Mutating a minibinder against viridiflorene synthase

The target is viridiflorene synthase from Sesamum radiatum, possibly just one domain of it: MDVHPTISSFSPSIWGNTFTSFSADINKVQEKYAEAVEALMEEARSMLMAKGKTTADRLILIDTLERLGVAYHFEQEIEDQLQNIFKSHSEREDDYDLFITALQFRLLRQHRYFVCSSVFDKFKSENNEFKETLKSDAKGLLSLFEAAHLRIHGETILEEAVYNPSFEAYAATIRTSTSRPSEESSAAPTP

The starting binder has 63 residues: MRLPFRELMSLAASHYMRLRDNGYSEEEATEAIKEVIREYKGPGVSEDLVELLARRLVERLER

Computed backbone of the complex, before any changes:
Amino acid sequence: MDVHPTISSFSPSIWGNTFTSFSADINKVQEKYAEAVEALMEEARSMLMAKGKTTADRLILIDTLERLGVAYHFEQEIEDQLQNIFKSHSEREDDYDLFITALQFRLLRQHRYFVCSSVFDKFKSENNEFKETLKSDAKGLLSLFEAAHLRIHGETILEEAVYNPSFEAYAATIRTSTSRPSEESSAAPTP
Amino acid sequence: MRLPFRELMSLAASHYMRLRDNGYSEEEATEAIKEVIREYKGPGVSEDLVELLARRLVERLER
């Protein structure tokens, strides 16, 4: 233990090994901390139901709850919020960046709300290609790549996002794959 | 592999206490569990939720 114990001495691989190697003892750990962890569930519900959040904040929160695997605890609350978001999405002139636009598209499509892929038209240049400035937007490009997997037949703008080597390369550079065995879902440049 | 929320937060709690027992400050141990949550969920995670989960967990552990 050093005088200046920095977080950098704990690599992500150490964290990953810790969680996976302790699965046999997880029931005891869960029992020990169950009360504290269940209280966190109620805090998350309170955050989900809080007033004054922007649509973008709600989309990010819903997505995070789904990625944490707890969305089923808030199924009705999430559905109500997504329904409201869907009702207003086509009537709004939003300044959403690529990240939020793609996130909204993906979450709504995942929940069977049909958002038109034309919401991405603002990210195309005059030559009908995605704008050059997007190359530096790794978070937006990953979000777009995820959204494009919910495309339907004929949505060429999303086909370009899935099969365009430039976007695949950017998405791959920020993807974490340290402990996901199912992973190497090789983001092959062309399927 | 994704961990269910209860497993993740329970292991985060256990790790927090181990760091504290090994001399890390409350702030240092809190930042460590925030990084664990971020790593398992990837970019685009709600930082407000990460902050809330970590701080509330630590508050209960330090009681």

All structures and binding effects here are computed predictions that only experiments could confirm.

In this model, F5L+D48I appears to leave the binder far worse at binding the target. F5, in the first helix, originally rests against the target's V37, M41, L68 and V70, while D48, in the third, touches the target's M47. The mutant has no reliable placement. Leucine may underfill the hydrophobic site, although the lost charge at 48 could also matter. The starting design remains the running best.

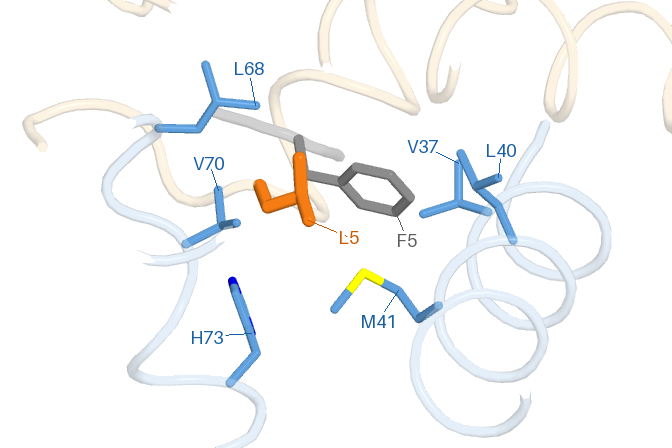
F5L beside target V37, L40, M41, L68, V70 and H73, with the old side chain gray, the new one orange and target residues blue. Dashes in these pictures mark polar contacts in a single prediction; a bond that most other predictions lack is treated as absent in the text.

Carrying P4D+R6E, the binder is probably weaker than the running best. P4, in the opening loop, only grazes the target's L68, but R6, in the first helix, forms a salt bridge with the target's E38 and a hydrogen bond to its H73. The new pose is uncertain, but glutamate would plausibly repel E38. Neither mutation is kept.

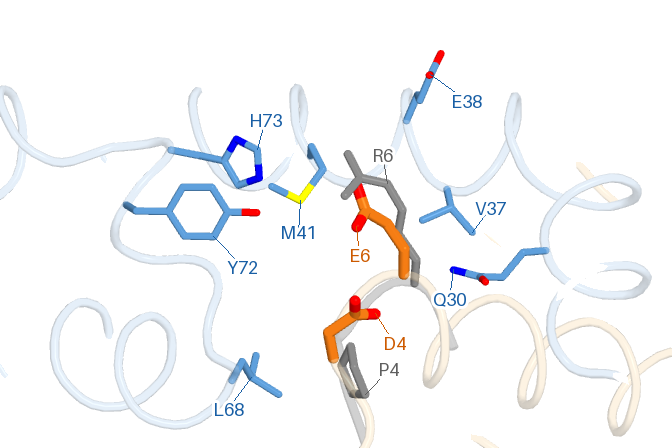
P4D+R6E with target Q30, V37, E38, M41, L68, Y72 and H73.

The R6Y+S14A+V58A mutant, modelled with the target, is seemingly a stronger binder. Y6 gives up the salt bridge and the bond to target H73, but hydrogen-bonds to E38, still lies against V37 and reaches M41. Tyrosine's ring and hydroxyl may suit this partly hydrophobic, partly acidic patch. Binder position 14 skims target V29 and Y33 either way, and 58 makes no lasting contact. The three share the credit and enter the running best.

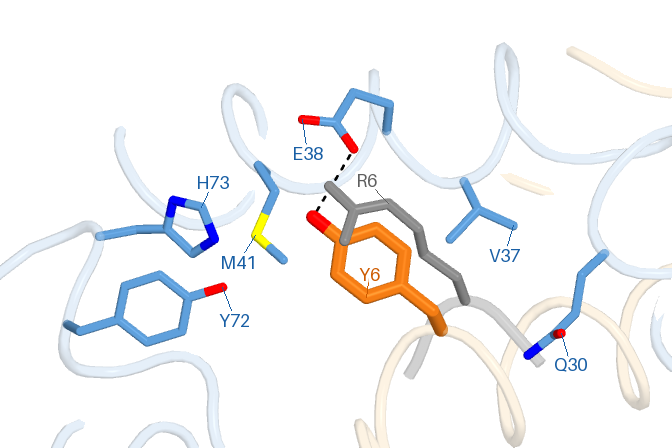
R6Y with target Q30, V37, E38, M41, Y72 and H73.

Once S46E+L52I+R56M is introduced, the predicted interaction weakens sharply. S46, in the loop before the third helix, had nestled against target I60, L61 and T64. In that helix, L52 had touched target E43 and M47, and R56 had paired with E43. No dependable pose remains. Methionine cannot form that salt bridge and glutamate may crowd the loop, so all three are dropped with the cause unresolved.

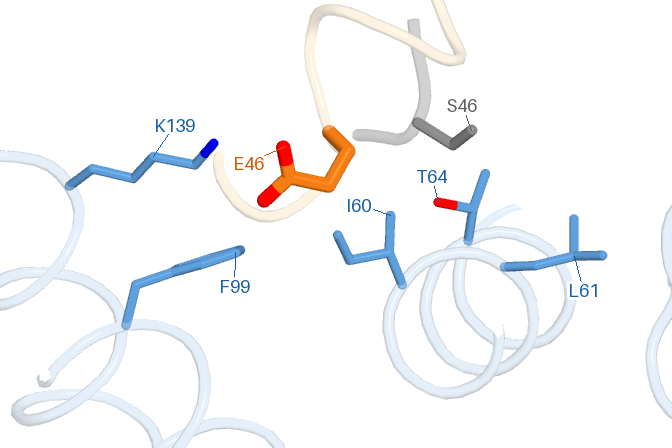
S46E with target I60, L61, T64, F99 and K139.

The G42R mutant is built from the running best and is predicted to be the stronger binder. The loop glycine had no stable contact, whereas arginine hydrogen-bonds to the backbone of target R67 and lies along L68 and G69. The binder shifts: its K41 surrenders contacts with R67 and L68, while its A14 gains target Y33 and its L49 gains L68. Arginine's reach may secure this loop better. G42R, which alone accounts for the gain, is carried forward.

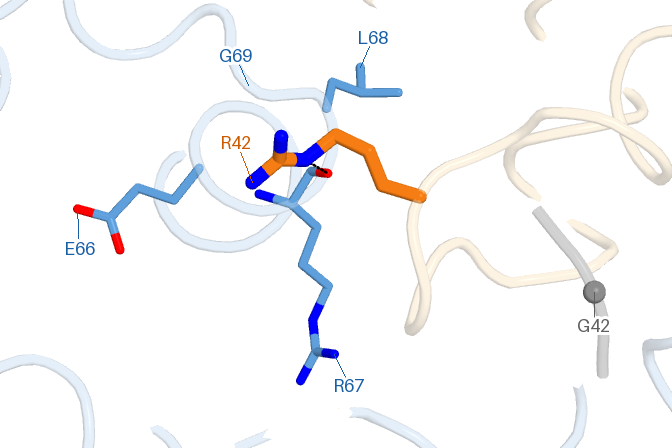
G42R with target E66, R67, L68 and G69, the old binder overlaid on the new pose.

The E7A+A13D+Y24K change seems to hurt predicted binding badly. Beforehand, first-helix E7 and A13 touch target I26 and Y33 respectively, and loop residue Y24 touches target F10. The mutant cannot be placed with confidence. Charges beside two aromatic rings may be costly, as may shortening E7. All are discarded.

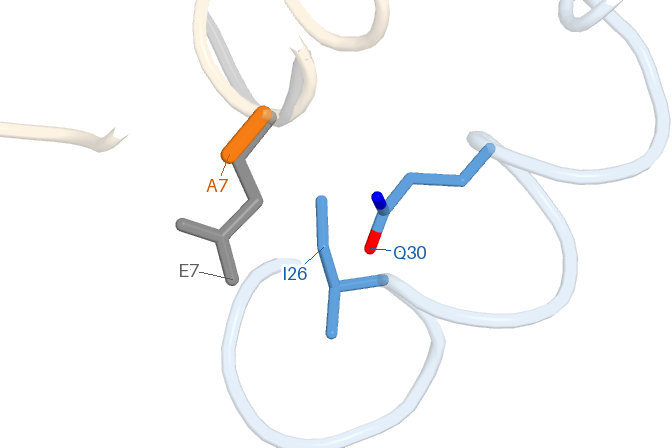
E7A with target I26 and Q30, the mutant overlaid on the earlier pose.

In this model, S10Q+Y24D appears to make binding worse. First-helix S10 touches target V29 and Q30; glutamine instead bonds to the Q30 backbone and meets Y33, A34 and V37. Yet D24 loses target F10, and as the binder shifts, its L61 leaves Y33 and its E7 trades I26 for a hydrogen bond to Q30. New hydrogen bonds apparently do not repay the lost packing, and the running best stands.

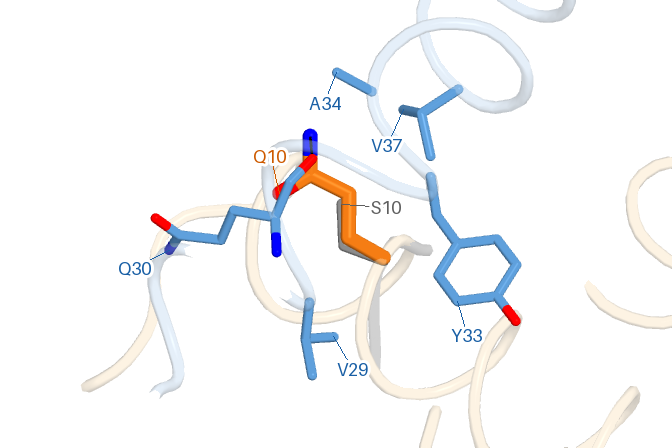
S10Q with target V29, Q30, Y33, A34 and V37.

Carrying Y24F+L49P, the binder is probably much weaker. Y24 had touched target F10, and L49 had rested on target T64 and L68. No trustworthy pose emerges. Phenylalanine keeps the ring, so the likelier culprit is proline, which lacks a backbone NH and could distort the third helix. Both are set aside.

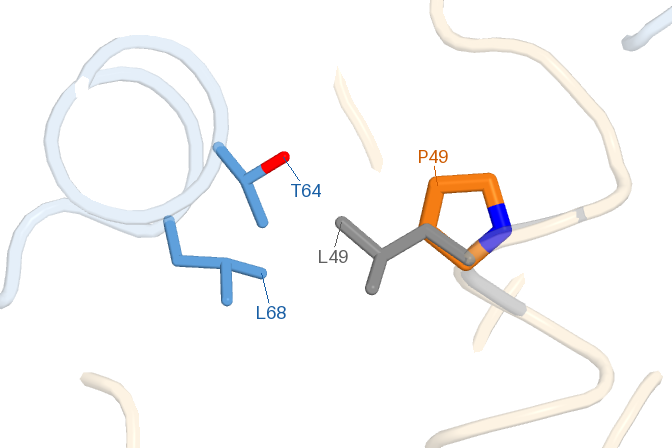
L49P with target T64 and L68, the mutant overlaid on the earlier pose.

Modelled in complex, the R18V+A32M mutant is seemingly a far weaker binder and is not kept. Neither R18, in the first helix, nor A32, in the second, holds a consistent target contact in the running best, and the mutant's pose is unreliable. The contacts do not explain this result; the binder's own fold may be disturbed.

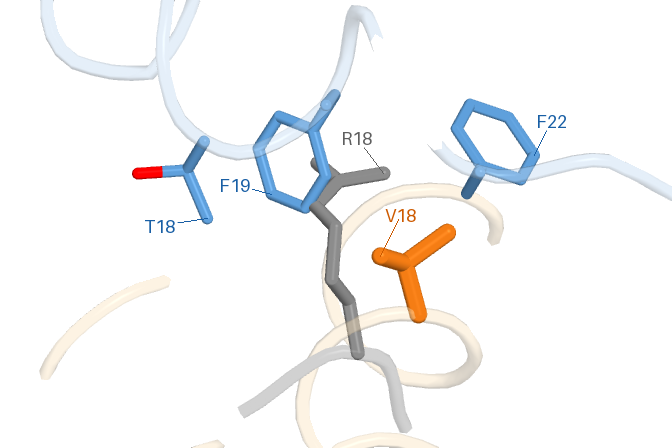
R18V with target T18, F19 and F22.

Once A32D+Y40M+V45Q is introduced, the computed interaction weakens. In the second helix, position 32 stays off the target, while M40 gains target R67. Loop position 45 moves from brushing target R67 and L68 to brushing I60 and T64. In the shifted pose, binder R42 finds a salt bridge with target E146, but loses its backbone bond and L68 contact and approaches R67's positive charge. That exchange may be unfavorable, and the mutations are dropped.

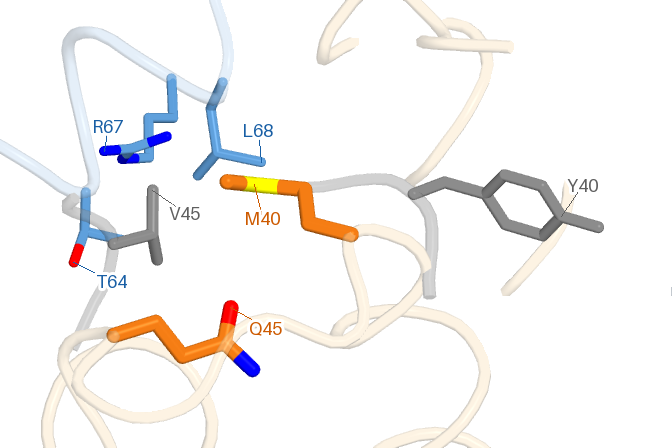
Y40M+V45Q with target T64, R67 and L68, the old binder overlaid on the new pose.

The F5Y+M9L mutant, built from the running best, is predicted to be much the weaker binder. F5 had fitted against target M41, L68 and V70, and M9, a turn along the helix, against V37. The new placement is uncertain. A hydroxyl may be unwelcome among these nonpolar residues, or branched leucine may fit less well than flexible methionine. Neither is retained.

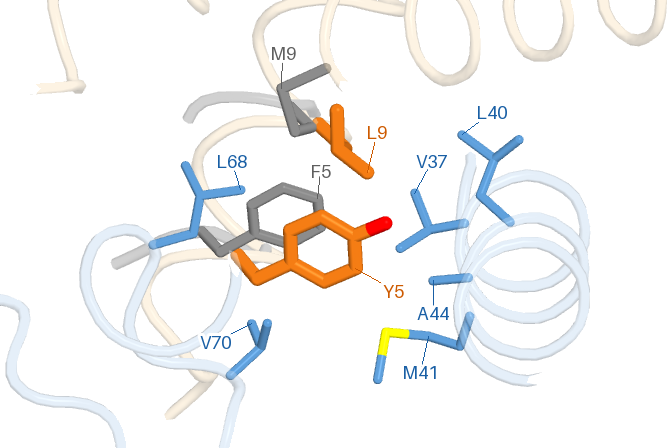
F5Y+M9L with target V37, L40, M41, A44, L68 and V70.

The S10L+L49N change seems to hurt greatly in the model, leaving no credible pose. Leucine may be too bulky where serine met target V29 and Q30, and asparagine brings a polar group that favors helices poorly to the site beside target T64 and L68. The running best is unchanged.

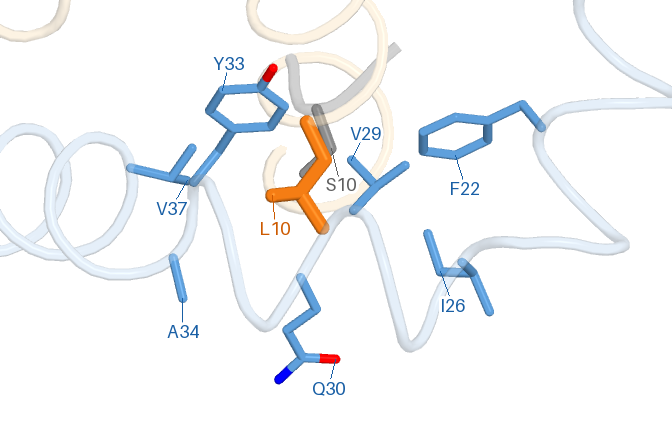
S10L with target F22, I26, V29, Q30, Y33, A34 and V37.

In this model, S10Q+Y24D+A58V appears to leave binding far worse, and it is discarded. It again alters the residues facing target V29, Q30 and F10, but now no pose is dependable. Only A58V separates it from the earlier S10Q+Y24D mutant, so valine seems to deepen the loss. Since binder A58 has no regular target contact, alanine may act by stabilizing the third helix.

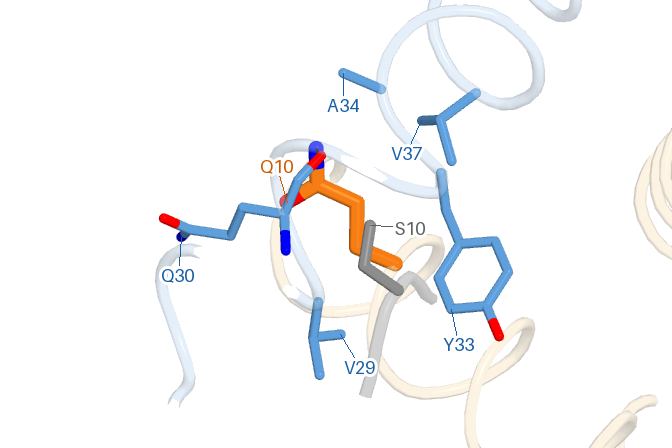
S10Q with target V29, Q30, Y33, A34 and V37.

Carrying Y6V+R38Q+V45N, the binder is probably far weaker, and its pose is unresolved. Y6 had spanned target V37, E38, M41 and H73, a reach valine cannot match. Binder R38, in the second helix, had no persistent contact, and V45 only grazed target R67 and L68. Losing tyrosine is therefore the leading suspect, though unproven. None is kept.

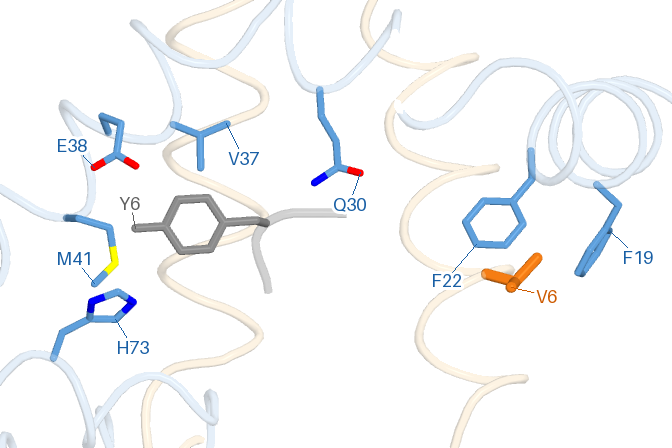
Y6V with target F19, F22, Q30, V37, E38, M41 and H73, the mutant overlaid on the earlier pose.

The modelled E39M+R56H mutant is seemingly a much weaker binder, with no settled placement. Second-helix E39 had no lasting target contact, but R56 had its salt bridge to target E43. Histidine is shorter and mostly neutral, so, like methionine earlier, it probably cannot replace that pairing. Both mutations are dropped.

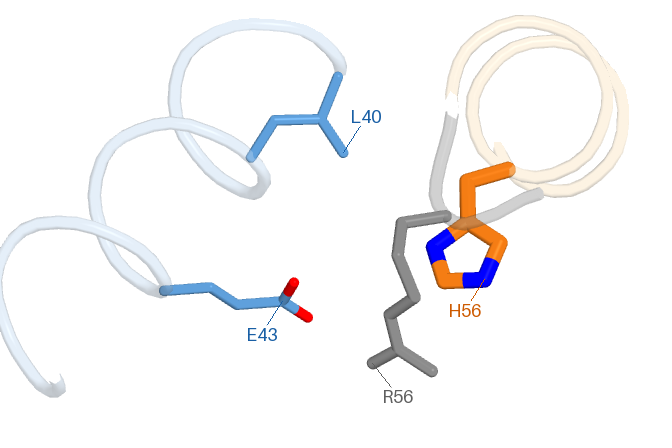
R56H with target L40 and E43.

Once E28S is introduced, the predicted interaction weakens. This second-helix position makes no stable target contact with either side chain, although the pose shifts. Contacts offer no explanation, but serine may support the helix less well. The binder keeps E28.

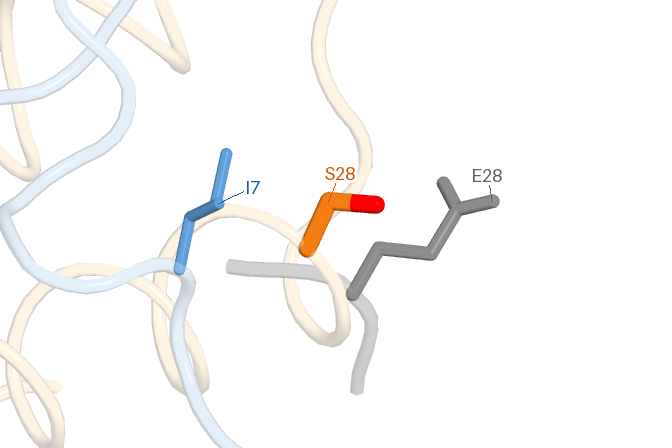
E28S with target I7.

The E59A+R60Q mutant, built from the running best, is computed to be the stronger binder. Both positions lie late in the third helix, and 59 stays off the target. Q60 preserves arginine's contact with target A39 and, as the pose shifts, adds a hydrogen bond to E43. The shorter amide may fit better here, though A59 could contribute. Both are carried forward.

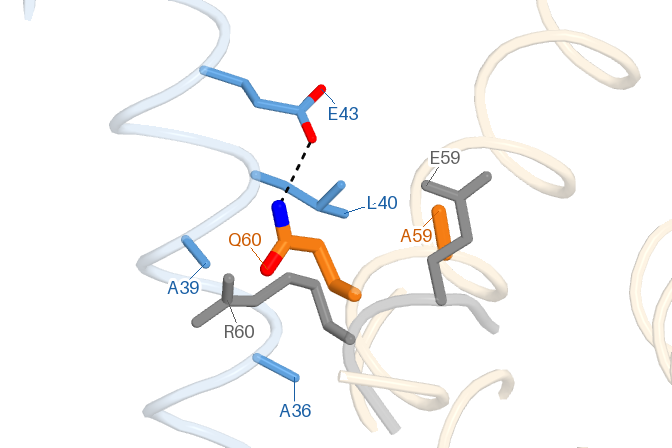
E59A+R60Q with target A36, A39, L40 and E43.

The S10A+L49A change seems to help predicted binding. A10 retains serine's contacts with target V29 and Q30, while A49 loses target L68 and only skims T64. The binder shifts, with its V45 gaining target R67, its R56 settling against E43, and its Y24 leaving target I7. Small, helix-favoring side chains may allow a better seating, which could explain why the other substitutions tried here accompany losses. Both are kept, with neither isolated.

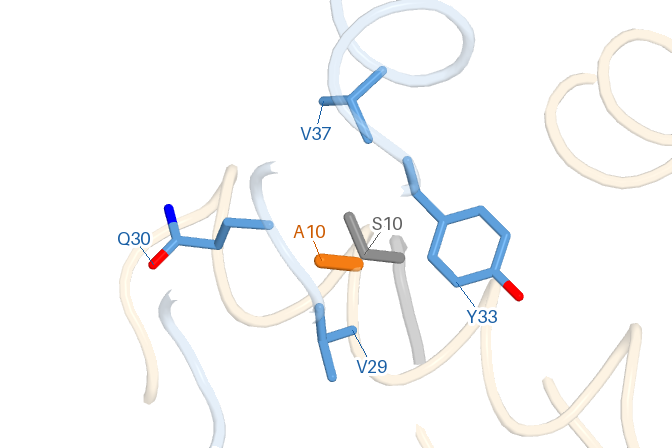
S10A with target V29, Q30, Y33 and V37.

The best design overall carries R6Y+S10A+S14A+G42R+L49A+V58A+E59A+R60Q. It has a confidently modelled interface and is predicted to bind far better than the start.

Its sequence is: MRLPFYELMALAAAHYMRLRDNGYSEEEATEAIKEVIREYKRPGVSEDAVELLARRLAAQLER

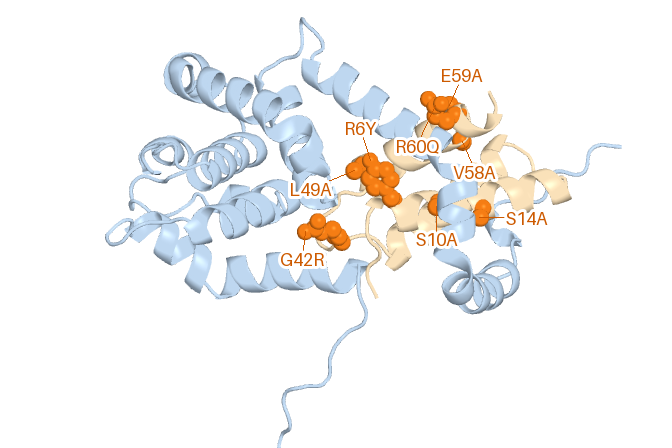
The final complex, with the target pale blue, the binder pale orange and side chains that differ from the start as orange spheres.

The predictions favor a binder whose first and third helices cover the target's hydrophobic surface. Binder F5 meets target M41, L68 and V70, M9 meets V37 and L40, and A13, M17 and L61 gather around Y33. Binder L52, L53 and L57 add target M47, L68 and L40, respectively. The target's acids appear best served by tyrosine at binder position 6, bonding to E38, and by R56 and Q60, both engaging E43. The loop after the second helix favors arginine at 42, finally lying against target G69, with binder G44 and V45 beside R67. Alanine is favored at binder positions 10, 49 and 58.

The predictions argue against replacing F5 or R56, placing an acid or a short side chain at 6, adding bulk at 10, putting charges at 13 or 24, and using poor helix formers at 49, though these lessons rest on combined mutations. Even positions away from the target, such as binder E28, can matter to predicted binding.